User: The target is the abasic site processing protein from Pseudomonadota.

Target sequence: MCSRFHQSLSGISTDGFNIDELFKRNAVAQCEKEGVQDIFPDHNANIFIGVNNMFVEKRARWGFPPVRVGNRPITNIRNLDSWWWKEYNGEYLTKKEYRCIIPFLKFAEPPRKPAWFCVKNRCSSFFAGVWRPWHGERLLKISEKRNRVKTVRNWDLFAFLTTFPNDIVKPYHPKSMPVILSTHEEVVSWFSEGYDSLKKAQKPLENNLLSCVN

Starting minibinder: SIEKEVIILAMAVAIALEQNDDDEEFLEDARKLAEAVKEFMEENYPNSPKARELVDELEEELQ

The predicted pose of the binder on its target:
């Protein structure tokens, strides 16, 4: 699974962005040299959601809540036909309001001795995700305490779509890679109702658009 | 119902396998649980369409 990526730190704006403004914001973030965040499961990241044909920035925690089996967050969406995604979480897969995109600088495979990958056109690097509100208990690190604390609250959670790897990623991770949306059209099309838009999007980025970087 | 709880457990272990976490100890424990849950559903719920679908899903993830 993909379990690590970099994102530029930015403040959350309450203003909506049209598609051109969204890509301009991402281009500025790609040029930032300070405030790069190293994002792992259960970490917060910035996402964009669709509201009234505009893109709105939101802070969300990476990982849908686990059920019955451990405390590991559910971060990747691979089997769209699984009971977990289709039946248990189907609302969050099929409704336009629960679609999101995640801007990234680069992503790692594997997370511990990583090869790093970025989109060659730096302005055009979003994961295709879904988000949900959720009420429940997660572990939270509080700055005054060394231990993580069980915290019950309302959370905004996200996960992103994965697919089979292209030839750039496959030597480092043969099982999967993130779905990457790299054009205005792909981003706009992602914010659609229904299951078919997910299946259409679930394909690897073309080899010539992705770079392995060290 | 007990059947409903077993179906939820099967779903939960299937998604754990789908994630394919880099923690090999966790994955091995998840595979053992998946085999046990699959066997239990085959034995106790052979005529349940939902149980059959989840058995098929677990078989796919265990390959």
């Amino acid at each position: 699974m993909c379990s690590r990526f970099h994102q530029s730190l930015s403040g959350i704006s309450t203003d909506g962005f049209n598609i051109d403004e969204l890509f301009k914001r991402n281009a500025v973030a790609q040029c930032e040299k300070e405030g790069v965040q190293d994002i792992f499961p259960d970490h917060n990241a910035n996402i964009f959601i669709g509201v009234n044909n505009m893109f709105v920035e939101k802070r969300a925690r990476w990982g849908f809540p686990p059920v019955r089996v451990g405390n590991r967050p559910i971060t990747n969406i691979r089997n769209l036909d699984s009971w977990w995604w289709k039946e248990y979480n189907g609302e969050y897969l099929t409704k336009k309001e629960y679609r999101c995109i995640i801007p990234f600088l680069k992503f790692a495979e594997p997370p511990r001795k990583p090869a790093w990958f970025c989109v060659k056109n730096r302005c055009s690097s979003f994961f295709a995700g879904v988000w949900r509100p959720w009420h429940g208990e997660r572990l939270l690190k509080i700055s005054e305490k060394r231990n993580r604390v069980k915290t019950v609250r309302n959370w905004d959670l996200f996960a992103f779509l994965t697919t089979f790897p292209n030839d750039i990623v496959k030597p480092y991770h043969p099982k999967s890679m993130p779905v990457i949306l790299s054009t205005h059209e792909e981003v706009v099309s992602w914010f659609s109702e229904g299951y078919d838009s997910l299946k259409k999007a679930q394909k690897p980025l073309e080899n010539n658009l992705l770079s392995c970087v060290n | 119902s007990i059947e409903k709880e077993v179906i939820i457990l099967a779903m939960a272990v299937a998604i754990a396998l789908e994630q394919n976490d880099d923690d090999e100890e966790f994955l091995e424990d998840a595979r053992k649980l998946a085999e046990a849950v699959k066997e239990f559903m085959e034995e106790n719920y052979p005529n349940s369409p939902k149980a059959r679908e989840l058995v098929d899903e677990l078989e796919e993830e265990l390959q």

Model: All structures here are computed, and every verdict on binding is a prediction drawn from a modeled interface score.

User: How does the binder fare with Q19R+F26L+E61W?

Model: It is predicted to bind far worse, with no reliable pose. In the starting design, helix 1's Gln19 hydrogen-bonds to target Thr75 and Asn76, helix 2's Phe26 rests against target Arg72, and helix 3's Glu61 pairs with target Arg78. No single substitution can be blamed.

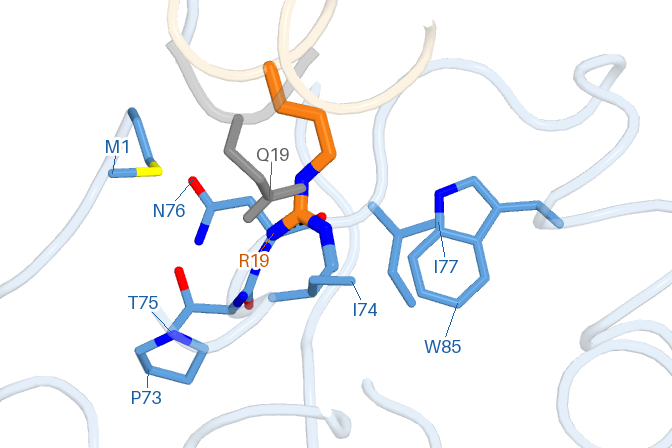
Q19R near target Ile74, Thr75 and Asn76, with the old side chain gray, the new one orange and target residues blue. Each close-up shows one of several predicted models, with close polar atoms joined by dashes; the description keeps to bonds found in a majority of the models.

User: What about E18N+D23F?

Model: The calculation strongly disfavors it and finds no convincing placement. Glu18 in helix 1 hydrogen-bonds to target Arg78, Asn79 and Trp85, while loop residue Asp23 forms a salt bridge with target Arg72. Removing two acids near these arginines may be costly.

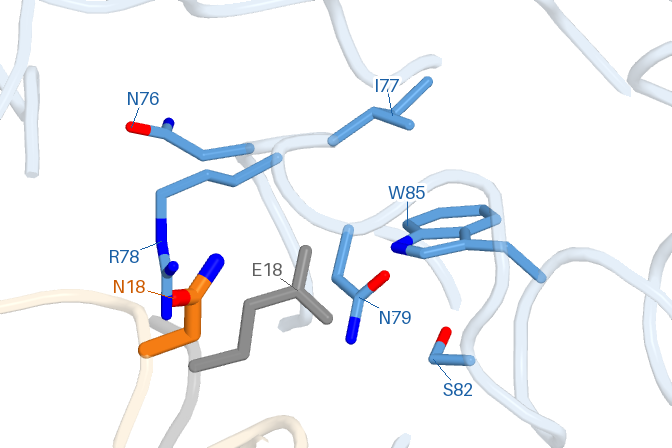
E18N, overlaid on the earlier pose, near target Arg78, Asn79 and Trp85.

User: And E5K+A12H+E57F?

Model: This is expected to be a much weaker binder, with an uncertain pose. In helix 1, lysine reverses the charge facing target Arg68, and histidine adds bulk beside target Val69. In helix 3, phenylalanine cannot make Glu57's hydrogen bond to the target's Trp83 backbone.

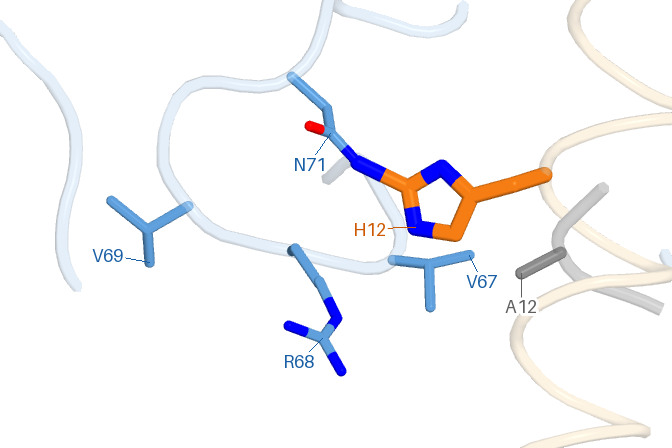
A12H near target Val67, Arg68 and Val69.

User: What does M11L+Q19L+L33W do?

Model: It is far inferior by the score and has no dependable pose. Met11 in helix 1 lies against target Trp83, Trp84 and Tyr88, whereas Leu33 in helix 2 only grazes target Val69. Leucine cannot reproduce Gln19's side-chain hydrogen bonds, one possible cause.

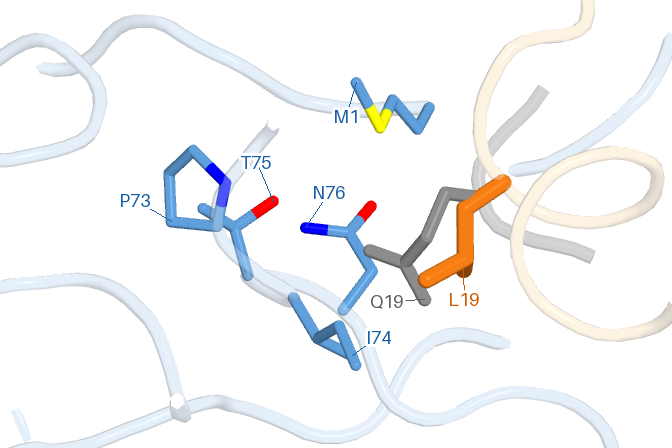
Q19L near target Ile74, Thr75 and Asn76.

User: How about E18D+N20D?

Model: The pair is predicted to be helpful, and this becomes the best design so far. The shorter Asp18 keeps only target Asn79 as a partner. In the loop, Asn20 scarcely reaches the target, but Asp20 forms salt bridges with its Arg78 and Lys175 and a backbone hydrogen bond with its Met1. These plausibly outweigh the lost contacts, including binder Glu61's salt bridge.

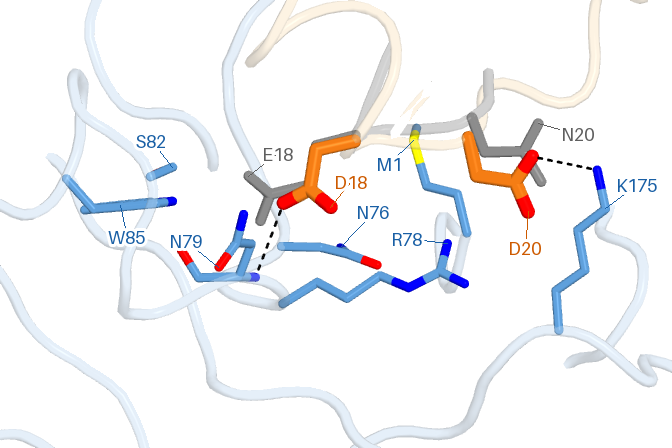
E18D+N20D near target Met1, Arg78, Asn79 and Lys175.

User: What happens with I2Q+F26Y+A30M?

Model: The calculation favors it, so it is the new best design so far. In helix 2, Met30 reaches target Val69, which alanine does not, perhaps adding useful nonpolar contact. Tyr26 keeps target Arg72 but leaves Val69 and Gly70. Position 2, in helix 1, makes no lasting contact either way.

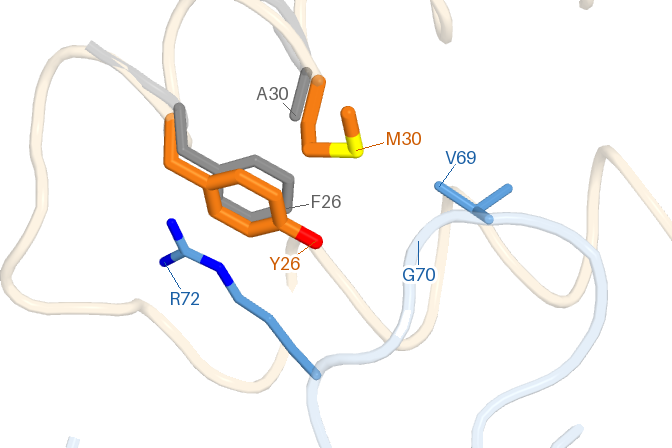
F26Y+A30M near target Val69, Gly70 and Arg72.

User: And M11A+Y26F+V55A?

Model: This variant is predicted to bind worse. Ala11 still meets target Trp83 and Trp84 but loses Tyr88. Phe26 lies against target Arg72 as tyrosine does, and position 55 in helix 3 stays off the interface. The contacts do not single out a cause.

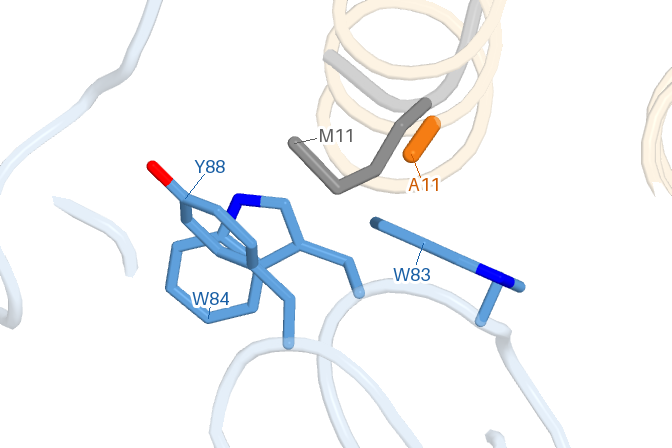
M11A near target Trp83, Trp84 and Tyr88.

User: What about I15D+E24P+E53A?

Model: It is inferior by the score, and the pose shifts. Ile15 in helix 1 nestles among target Ile74, Trp84 and Trp85. Aspartate hydrogen-bonds to target Ser82 and Trp85 instead, but a charge probably suits this greasy patch poorly. Helix 2 also loses Glu24's salt bridge to target Lys175, and helix 3 loses Glu53's hydrogen bond to target Trp83.

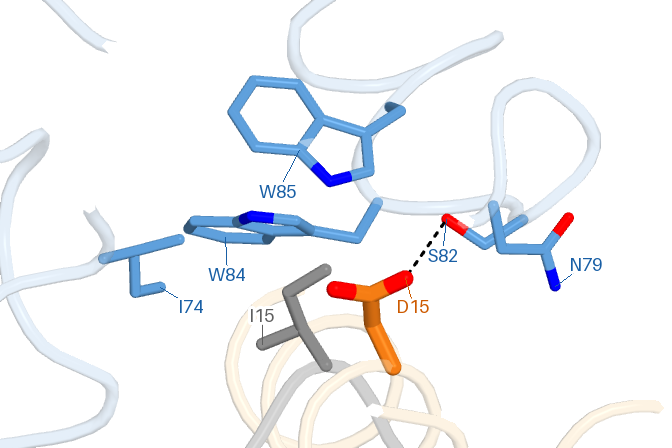
I15D near target Ile74, Ser82, Trp84 and Trp85.

User: How does D20R+D23T+Y26Q fare?

Model: It is predicted to be very harmful. Arg20 gives up both of Asp20's salt bridges and sits near the like-charged target Arg72, while Thr23 and Gln26 lose their hold on that arginine. This basic region appears to prefer acidic partners.

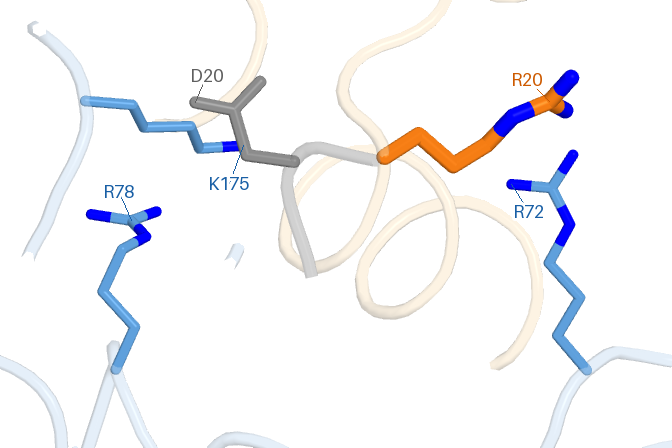
D20R near target Arg72, Arg78 and Lys175.

User: And D20E+E53K?

Model: The pair is predicted to be harmless but no real gain, so it is not carried forward. Glu20 retains the links to target Met1 and Arg78, though not the Lys175 salt bridge. Lys53 lies along target Trp83 and pairs with target Glu87. Losses and gains may cancel.

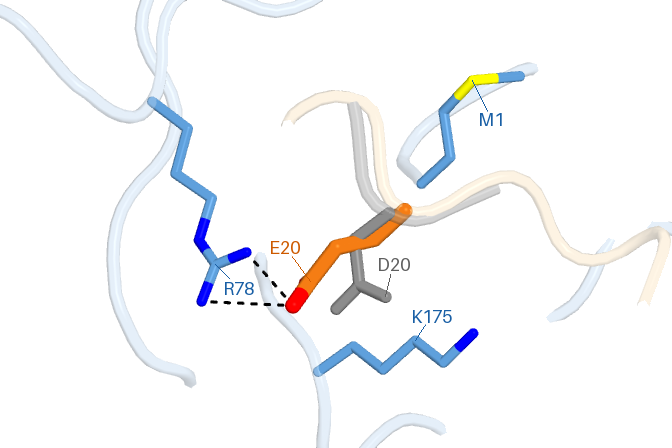
D20E near target Met1, Arg78 and Lys175.

User: What does M11A+A12N+A16L do?

Model: It is expected to be a stronger binder and becomes the best design so far. Where Ala12 only touches target Val69, Asn12 meets Pro66 and hydrogen-bonds to Trp84 and the Val67 backbone. Leu16, also in helix 1, newly reaches target Arg72 and Ile74. Ala11 touches target Trp83 and Tyr88, while binder Asp23 and Met30 lose contacts. Since M11A also appears in a disfavored variant, positions 12 and 16 are the likelier contributors, though neither is isolated.

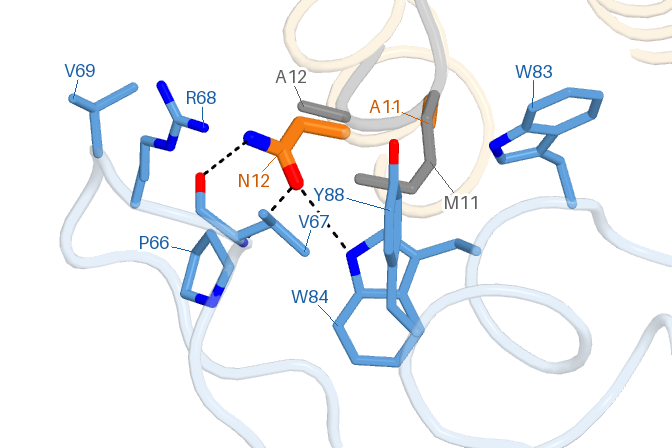
A12N+M11A near target Pro66, Val67, Trp83, Trp84 and Tyr88.

User: How about A11F+K50W+E57Q?

Model: The calculation heavily disfavors it. Phe11 trades target Tyr88 for Trp84. In helix 3, Trp50 loses lysine's contact with target Trp83, and Gln57 keeps the backbone hydrogen bond but leaves target Ser82. Binder Ile7, Asn12 and Leu16 also lose contacts, so added bulk may disturb the fit.

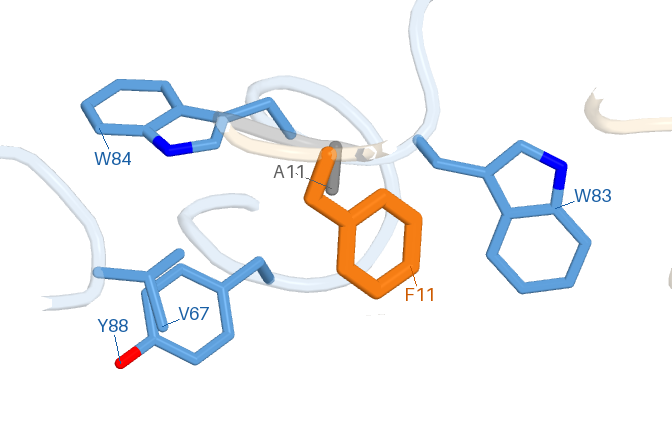
A11F near target Trp83, Trp84 and Tyr88.

User: And N12F+E53A+L54M?

Model: This variant is predicted to bind worse. Phe12 touches target Val67, Arg68 and Trp84 but cannot make asparagine's hydrogen bonds, a plausible cost. In helix 3, Met54 keeps contact with target Trp83 while Ala53 loses it. Binder Glu5's salt bridge also disappears.

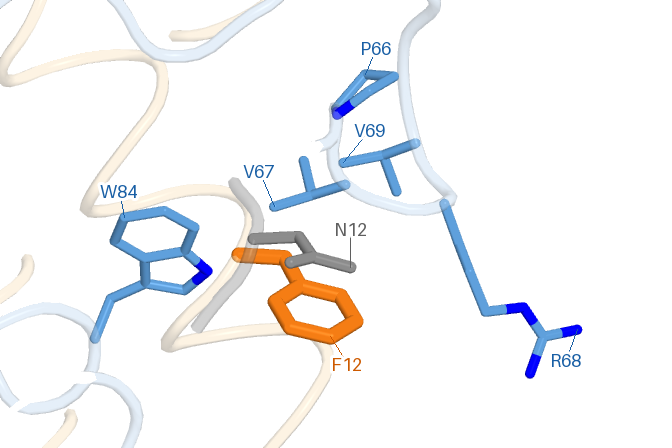
N12F near target Val67, Arg68 and Trp84.

User: What happens with I15L+E57M?

Model: By the score, it is far inferior. Leu15 keeps target Ile74 and Trp84 but misses Trp85, suggesting that shape matters as well as greasiness. Met57 touches target Trp83 without hydrogen-bonding to its backbone. Either substitution could be responsible.

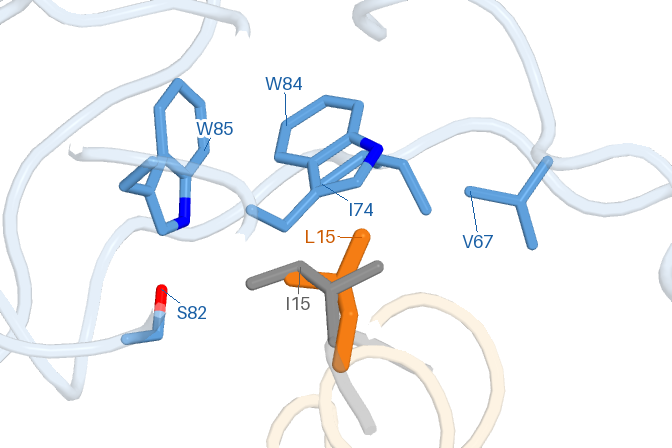
I15L near target Ile74, Trp84 and Trp85.

User: What about I15W+L16W+D18Y?

Model: It is expected to be a much weaker binder, and no trustworthy pose emerges. Three large rings on helix 1 may crowd the space beside target Ile74, Trp84, Trp85 and Asn79, which the smaller side chains already reach.

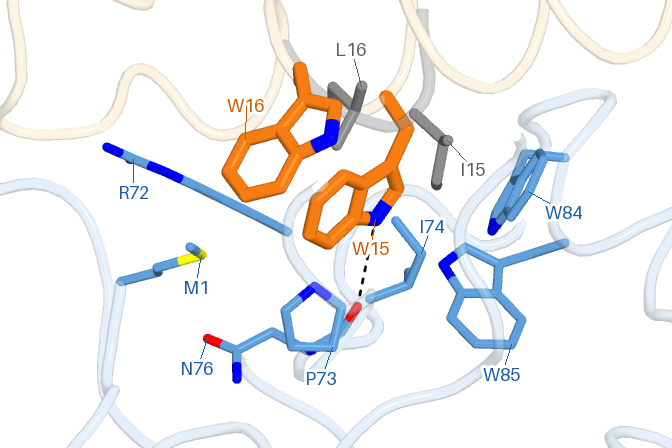
I15W+L16W near target Arg72, Ile74, Trp84 and Trp85.

User: Which design is best overall, and what does this target want?

Model: The best carries I2Q+M11A+A12N+A16L+E18D+N20D+F26Y+A30M. It is predicted to bind far better than the start, with a confidently modeled interface.

Final sequence: SQEKEVIILAANVAILLDQDDDDEEYLEDMRKLAEAVKEFMEENYPNSPKARELVDELEEELQ

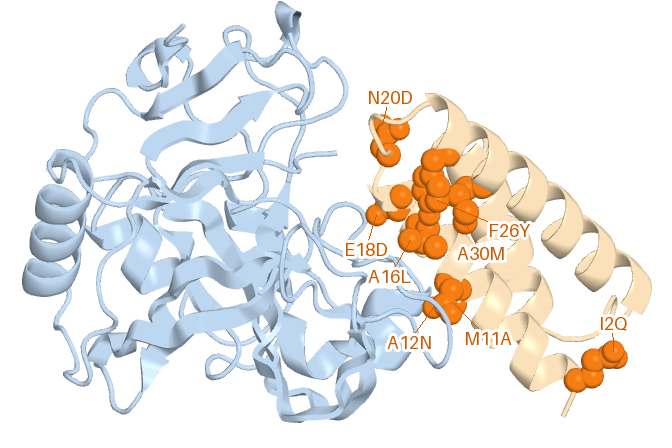
The final complex, with the target pale blue, the binder pale orange and side chains that differ from the start as orange spheres.

The predictions favor a helix 1 that combines fitted nonpolar side chains with hydrogen bonders. Binder Ile15 and Leu16 cover target Ile74, with Ile15 also reaching Trp84 and Trp85, and Ile7 and a small Ala11 meet target Trp83. Binder Asn12, Asp18 and Gln19 hydrogen-bond to the target backbone at Val67, Asn79 and Thr75–Asn76, respectively.

They also favor acids facing the target's basic residues: Glu5 for Arg68, Asp20 for Arg78 and Lys175, Asp21 for Arg72, and Glu24 for Lys175. Glutamate appears tolerable at position 20. Binder Tyr26 lays a ring against target Arg72, while Lys50, Glu53, Leu54 and Glu57 in helix 3 gather around target Trp83.

The calculation disfavors variants with aromatic rings at binder positions 11, 12, 15, 16 or 18, positive charge at 5 or 20, or replacements for Ile15, Gln19 or Glu57. Because every variant combines substitutions, each of these preferences is an inference.